# Which substitutions suit a minibinder against a YdhG-like domain-containing protein?

Target, a YdhG-like domain-containing protein: MATTFADVDEYIAALPEDVRPLLEGIRRSVRTVVPDVGETISYAMPTFLLDGQPLLHVAAWKKHIGVYPLPAMDDDLARDVEPFRGAKDTMRLPLDAVPYELFERVLAAMLQQRRAGVG

Starting binder: MEERVERLRARGQDVTVKIIIDPRGEGPYSRSTFEITVRDKNGRLRRVLVRVNAERTGVTLEEIVLIARDYADKVIDELDAE

A model of the two together, with the target as the first chain:
Amino acid sequence: MATTFADVDEYIAALPEDVRPLLEGIRRSVRTVVPDVGETISYAMPTFLLDGQPLLHVAAWKKHIGVYPLPAMDDDLARDVEPFRGAKDTMRLPLDAVPYELFERVLAAMLQQRRAGVG
Amino acid sequence: MEERVERLRARGQDVTVKIIIDPRGEGPYSRSTFEITVRDKNGRLRRVLVRVNAERTGVTLEEIVLIARDYADKVIDELDAE
């Protein structure tokens, strides 16, 4: 099972037609919160880069879009994310009701964490 | 060459994933292999290899383990569809 894609456009084009706009929505959310974000494919999934370093990976699965890894989150955000938590540091966005606003709050936390750790 | 064995929950079962990272991949990538051991719907033990290319920088073993969990779900789903 060796799979790769040339870029995020090719990855999205390979998804089922009803999933494509959901992943495009995720991509749009990332670009809105992180305007200078780069894109690549790693682990056969979309990977978004800030200053050349991976910020997050996302992938479409059978019933969810996976987000890896979750950032450090304050108590309010962690509480709101809890129903969507897959494993400890992952988020699973259900395909039937993608919580874009919550995802954008998580993205903001990722950016805040990166800025605190980058000189 | 780096190997890590993880036990995870996937689709309601305990699965074993061996993560093998070979830095000798092509170009800027390393080759990551997930050897995923699960039981199929008939109870038979199955070992499935998932090979992906990955960028060599900026990705930790902890992040790779998180990705492997969703690959384990996918493997189980594919075996159950046989």
């Amino acid at each position: 099972m060796a799979t790769t894609f040339a870029d995020v456009d090719e990855y999205i084009a390979a998804l089922p037609e009803d999933v494509r706009p959901l992943l495009e929505g995720i991509r749009r959310s990332v670009r809105t919160v992180v305007p200078d974000v780069g894109e690549t494919i790693s682990y056969a999934m979309p990977t978004f880069l800030l200053d050349g370093q991976p910020l997050l990976h996302v992938a479409a699965w059978k019933k969810h879009i996976g987000v890896y890894p979750l950032p450090a989150m304050d108590d309010d955000l962690a509480r709101d994310v809890e129903p969507f938590r897959g494993a400890k540091d992952t988020m699973r966005l259900p395909l039937d009701a993608v919580p874009y606003e919550l995802f954008e709050r998580v993205l903001a936390a990722m950016l805040q964490q990166r800025r605190a750790g980058v000189g | 060459m780096e190997e890590r064995v993880e036990r995870l929950r996937a689709r309601g079962q305990d699965v074993t994933v061996k993560i093998i990272i070979d830095p000798r991949g092509e170009g800027p990538y390393s080759r990551s292999t997930f050897e995923i051991t699960v039981r199929d719907k008939n109870g038979r033990l199955r070992r499935v290899l998932v090979r992906v290319n990955a960028e060599r920088t900026g990705v930790t073993l902890e992040e790779i383990v998180l990705i492997a969990r969703d690959y384990a779900d996918k493997v189980i789903d594919e075996l159950d569809a046989e």

All structures and binding outcomes here are computed predictions, and none has been checked by experiment.

## 1. What happens when the binder changes Val59 to Ile and Asp70 to Thr?

Computed binding goes down sharply from the starting binder, which remains the parent sequence, the best design so far. Val59 originally rests against target Tyr43, while Asp70, on the binder's helix, hydrogen-bonds to target Trp61, His64 and Tyr68 and forms a salt bridge with Arg92. The variant cannot be placed reliably. Losing that polar network is the likely cause, though the substitutions are not tested separately.

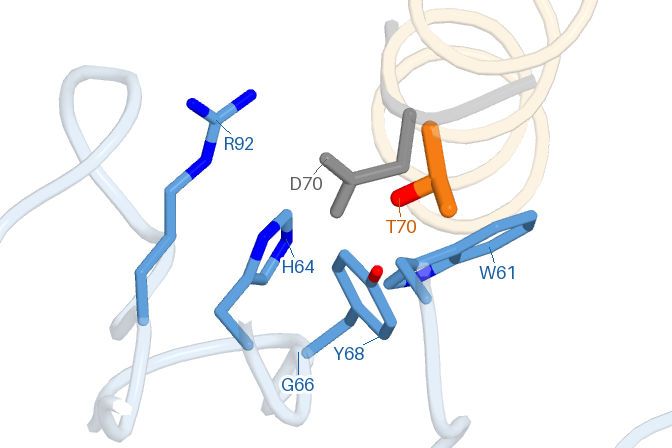
Asp70 to Thr, overlaid on the parent pose, with the old side chain gray, the new one orange, and target Trp61, His64, Tyr68 and Arg92 blue. Throughout, dashed lines are the polar contacts of just the one model drawn; the text goes by what most predictions agree on, which may be fewer bonds.

## 2. What does Asp73 to Glu do?

The predicted effect is positive, and Glu73 joins the parent sequence. Either acid at this helix position pairs with target Arg92, so the longer glutamate may simply reach it more comfortably. The gain comes despite binder Phe34 losing contact with target Tyr43.

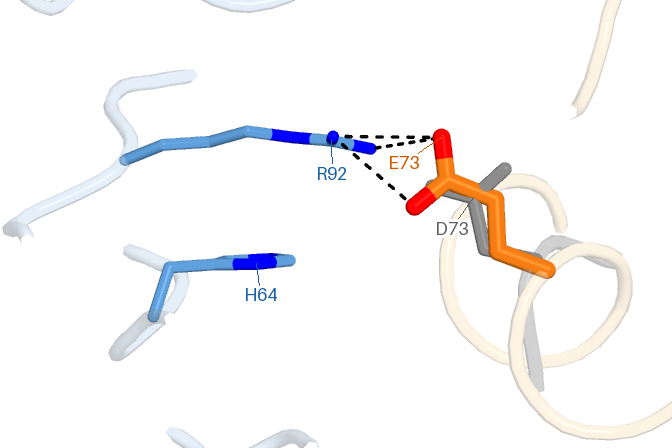
Asp73 to Glu beside target His64 and Arg92.

## 3. How does a design with Asn53 to Met and Lys74 to Ile fare?

This pair is expected to hurt badly and is dropped. In the parent, Asn53 on the fourth strand bonds backbone to backbone with target Tyr43, and Lys74 on the helix lies against target Trp61. No dependable complex emerges for the variant, leaving each substitution's share unclear.

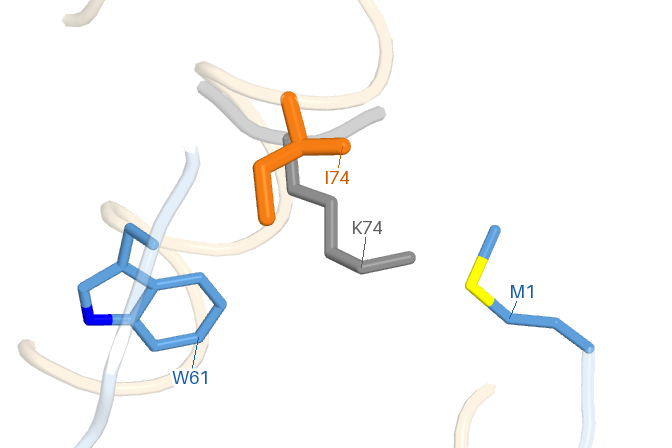
Lys74 to Ile, overlaid on the parent pose near target Met1 and Trp61.

## 4. What is the effect of Tyr71 to Phe?

It is strongly negative in the prediction, so Tyr71 stays. This helix residue leans on target Trp61 and hydrogen-bonds to the backbone of target Tyr43. Phenylalanine keeps the ring but lacks the hydroxyl, and the binder's placement becomes uncertain, suggesting that the hydrogen bond is an important anchor.

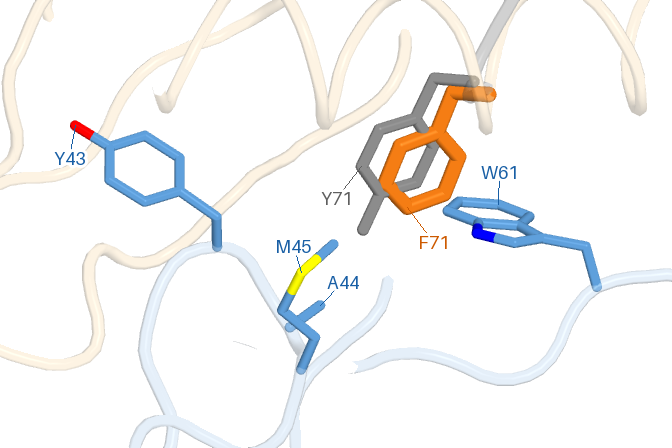
Tyr71 to Phe, superimposed on the parent pose with target Tyr43, Met45 and Trp61.

## 5. What follows from Asp70 to Asn with Glu73 to Gln?

Computed binding falls steeply, and the parent sequence keeps both acids. Each forms a salt bridge with target Arg92. The amides preserve shape but remove the charge, and no convincing binding arrangement results. Negative charge here probably matters, although asparagine could also upset the hydrogen bonds made by Asp70.

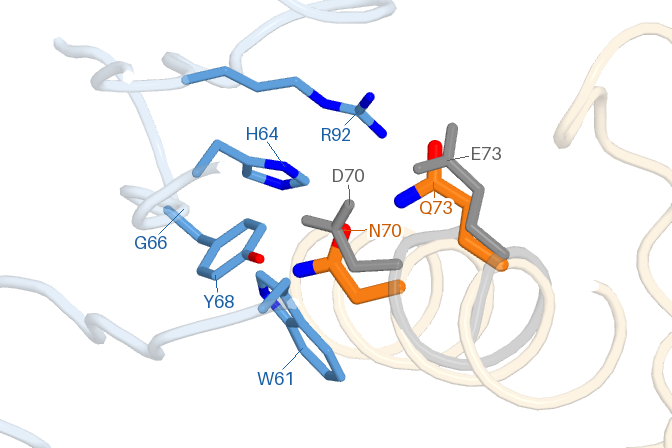
Asp70 to Asn and Glu73 to Gln, overlaid on the parent pose with target Trp61, His64, Tyr68 and Arg92.

## 6. How does Glu55 to Leu compare?

It is expected to help greatly and is carried forward. On the fourth strand, Glu55 touches and hydrogen-bonds to target Thr40. Leucine instead settles against target Ser42 and Pro54, bonding to Ser42 through its backbone, while binder Tyr29 picks up a hydrogen bond to Thr40. This patch seems to suit a nonpolar side chain, which is cheaper to remove from water than a carboxylate.

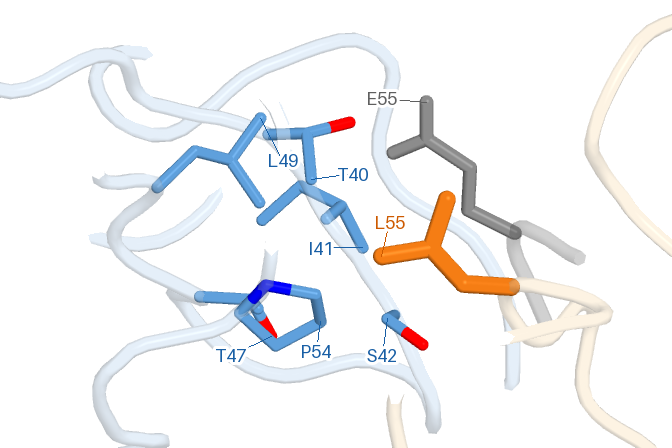
Glu55 to Leu among target Thr40, Ser42, Leu49 and Pro54.

## 7. What about Glu35 to Leu together with Glu63 to Thr?

Computed binding goes up, and both enter the parent sequence. Position 35, on the third strand, has no lasting target contact with either side chain. On the helix, Glu63 lies against target Pro69, whereas threonine only grazes His57, Tyr68 and Pro69. Binder Leu66 also loses contact with target Lys88. These contacts do not explain the gain, and neither substitution can be credited alone.

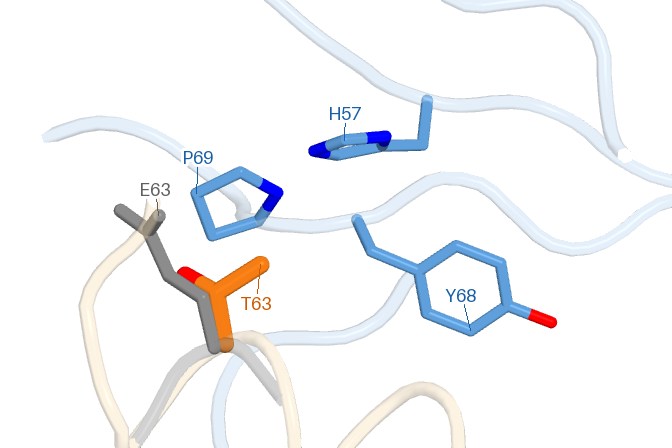
Glu63 to Thr near target His57, Tyr68 and Pro69.

## 8. What comes of Arg51 to His?

Predicted binding is essentially unchanged, so Arg51 remains. From the fourth strand, arginine brushes target Ala2 and Thr3, and histidine brushes only Ala2. Binder Tyr71 gains contact with target Met45, but position 51 itself appears peripheral.

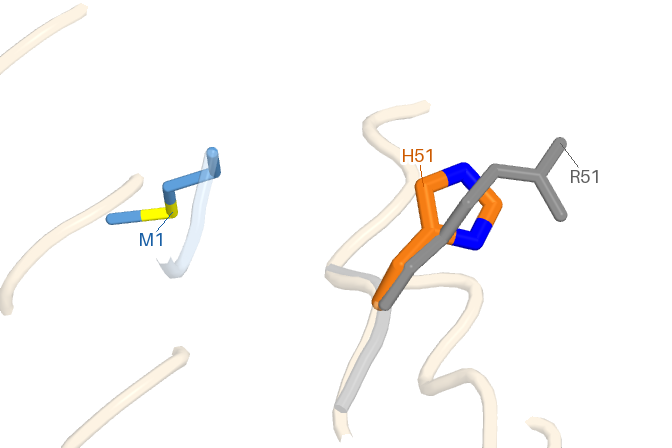
Arg51 to His beside target Met1.

## 9. How do Glu62 to Arg and Ile67 to His affect the design?

The predicted effect is very negative, and neither helix substitution is kept. Glu62 has no regular partner on the target, but Ile67 nestles among target Tyr43, Met45, His57 and Tyr68. The variant has no trustworthy modelled pose. A polar histidine in that largely hydrophobic pocket is the more plausible cause.

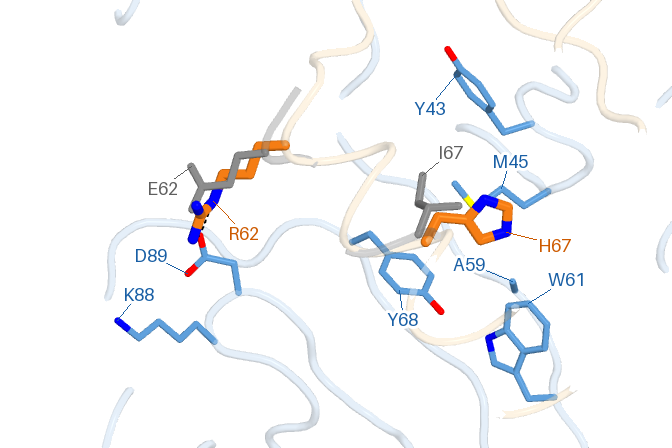
Ile67 to His and Glu62 to Arg with target Tyr43, Met45, Tyr68, Lys88 and Asp89.

## 10. What happens with Ile67 to Arg and Lys74 to Leu?

Computed binding drops far below that of the parent sequence, which stands. Ile67 occupies the pocket beside target Met45, and Lys74 touches target Met1 and Trp61. With both replaced, the binder finds no clear seat. Burying a long, charged arginine would probably be costly, though the loss of Lys74 may contribute too.

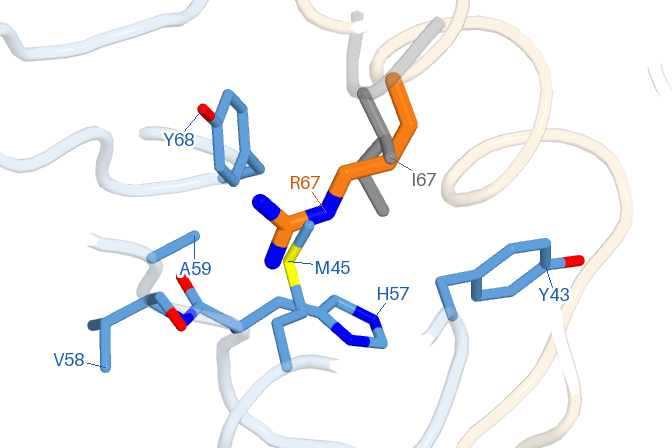
Ile67 to Arg, overlaid on the parent pose among target Tyr43, Met45, His57 and Tyr68.

## 11. What does Asn53 to Ile do?

It is expected to hurt severely and is not retained. Isoleucine touches target Tyr43, but the backbone hydrogen bond to that residue passes from binder position 53 to Ala54. Binder Val52 and Ala54 stop packing against Tyr43, and Leu55 starts to. The strand appears to slip along the target, which suggests that a side chain can matter even where the backbone makes the bond.

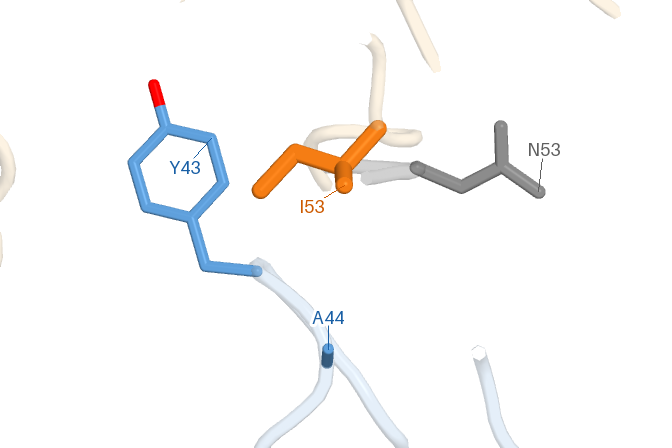
Asn53 to Ile beside target Tyr43 and Ala44.

## 12. Where do Val59 to Asn and Ala68 to Ile leave the design?

Computed binding stays about level, and the parent sequence is unchanged. Loop residue 59 trades contact with target Pro54 for a hydrogen bond to target Tyr43, perhaps an even exchange. Helix residue 68 makes no sustained target contact in either form.

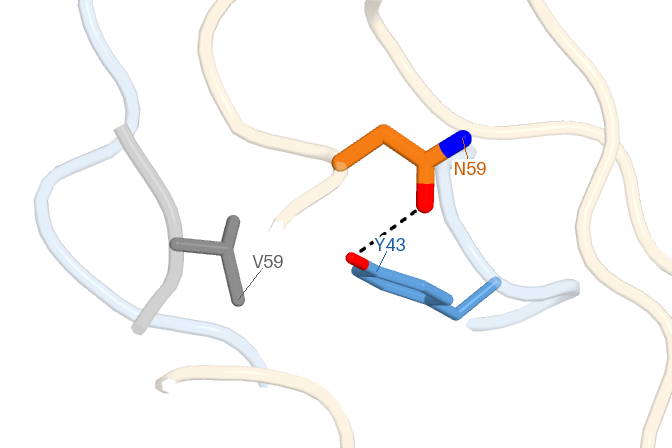
Val59 to Asn near target Tyr43, with the parent binder overlaid on the new pose.

## 13. How does Tyr71 to Thr fare?

The predicted effect is heavily negative, and tyrosine is retained. Threonine scarcely reaches target Trp61 and lacks the bond to the target Tyr43 backbone. Binder Asp70 also loses its hydrogen bond to Trp61. Together with the phenylalanine design, this implies that the position needs a hydroxyl held out at the length of tyrosine's ring.

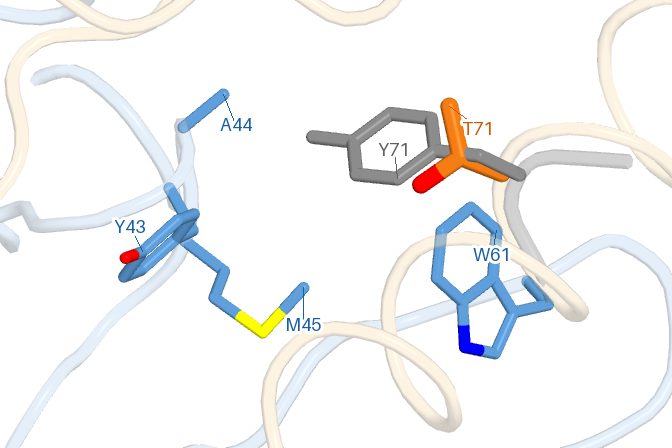
Tyr71 to Thr with target Tyr43, Met45 and Trp61.

## 14. What results from Ser32 to Val with Ile64 to Ser?

The pair is expected to help, and both join the parent sequence. On the third strand, Val32 presses against target Tyr43, which serine only skimmed. On the helix, Ser64 keeps contact with Tyr43 and adds a hydrogen bond to it. Binder Thr60 and Thr63 also engage this tyrosine, while binder Tyr29 and Leu55 let go of target Thr40 and Pro54, respectively. Enclosing Tyr43 with both nonpolar and polar partners may explain the joint gain.

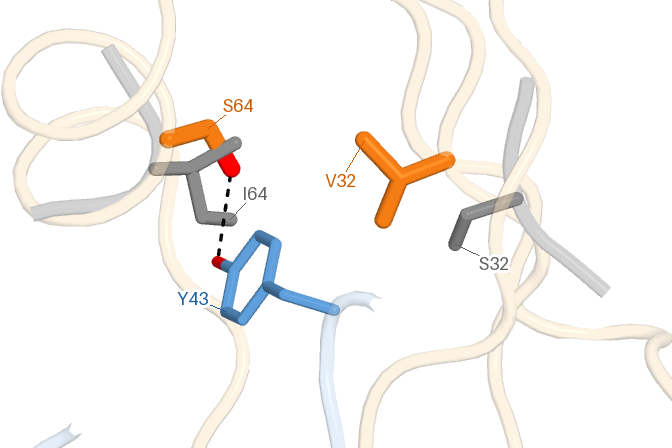
Ile64 to Ser and Ser32 to Val around target Tyr43.

## 15. What is the effect of Asn53 to Thr and Leu66 to Asp?

Computed binding goes down a long way, and both are discarded. From the helix, Leu66 covers target Tyr68, Pro69, Lys88, Asp89 and Thr90. Aspartate touches target Ala87 and Thr90 and bonds to the Asp89 backbone, but sits near that residue's negative charge. With Thr53, the backbone bond to target Tyr43 again moves to binder Ala54. Repulsion, strand slippage or both could be responsible.

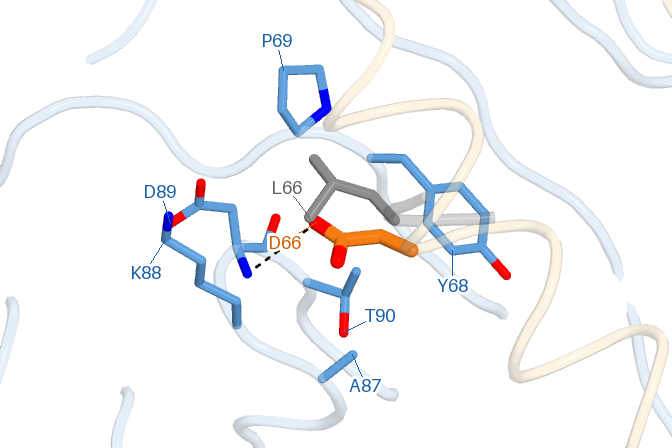
Leu66 to Asp among target Tyr68, Pro69, Ala87, Lys88, Asp89 and Thr90.

## 16. How do Val59 to Lys and Arg69 to Gly compare with the parent sequence?

The predicted effect is roughly neutral, and neither is adopted. Val59 lightly touches target Tyr43, whereas lysine bonds to the backbone of target Gly119. Glycine removes a positive charge near target Arg92, but binder Arg11 now approaches target Lys63 and Arg92. That new repulsion, or glycine's tendency to loosen a helix, may offset any benefit.

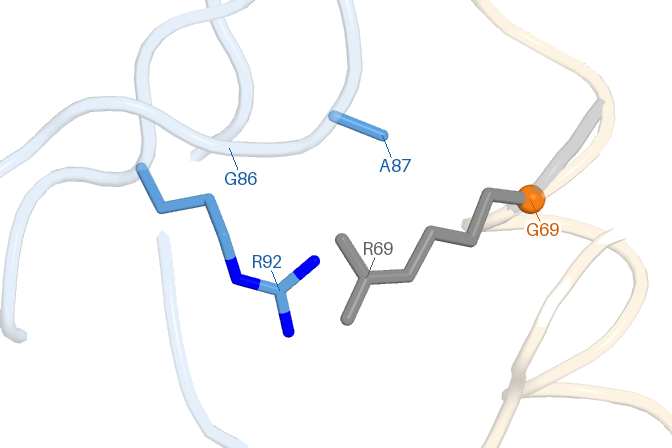
Arg69 to Gly near target Gly86, Ala87 and Arg92.

## 17. What does Arg11 to Met do?

Computed binding hardly moves, and Arg11 stays. This loop arginine only grazes target Lys62, and methionine makes no persistent contact, consistent with a position at the fringe of the interface.

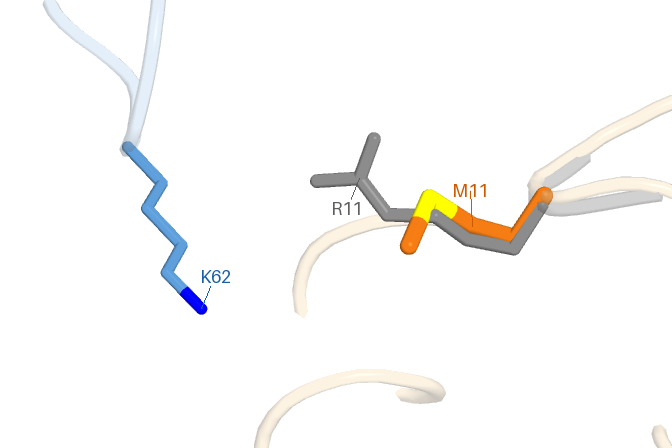
Arg11 to Met near target Lys62.

## What does this target want from a binder?

Design 14 is the best overall, with a confidently modelled interface and far better predicted binding than the start. It carries Ser32 to Val, Glu35 to Leu, Glu55 to Leu, Glu63 to Thr, Ile64 to Ser and Asp73 to Glu.

Its sequence: MEERVERLRARGQDVTVKIIIDPRGEGPYSRVTFLITVRDKNGRLRRVLVRVNALRTGVTLETSVLIARDYAEKVIDELDAE

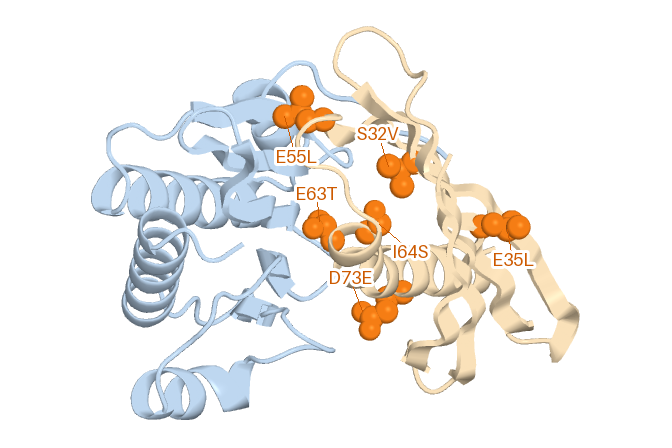
The final complex, with the target pale blue, the binder pale orange and side chains that differ from the start as orange spheres.

The predictions favor a binder that surrounds target Tyr43. Binder Val32, Phe34, Val52, Ala54, Thr63 and Ile67 supply packing, while Ser64, Tyr71 and the backbones of Asn53 and Thr60 supply hydrogen bonds. Along the binder's helix, they favor Asp70 facing target Trp61, His64, Tyr68 and Arg92, glutamate at 73 to pair with Arg92, lysine at 74 against Trp61, and hydrophobic side chains at 66 and 67. At strand position 55, leucine is strongly preferred to glutamate. Positions 11 and 51, and probably 59, leave room for variation.

The clearest things to avoid are removing the hydroxyl or the reach of binder Tyr71 and putting isoleucine at 53. The predictions also argue against neutralizing the acids at 70 and 73, placing an acid at 66, putting polar or charged side chains at 67, and making 74 hydrophobic, though those lessons rest on paired substitutions.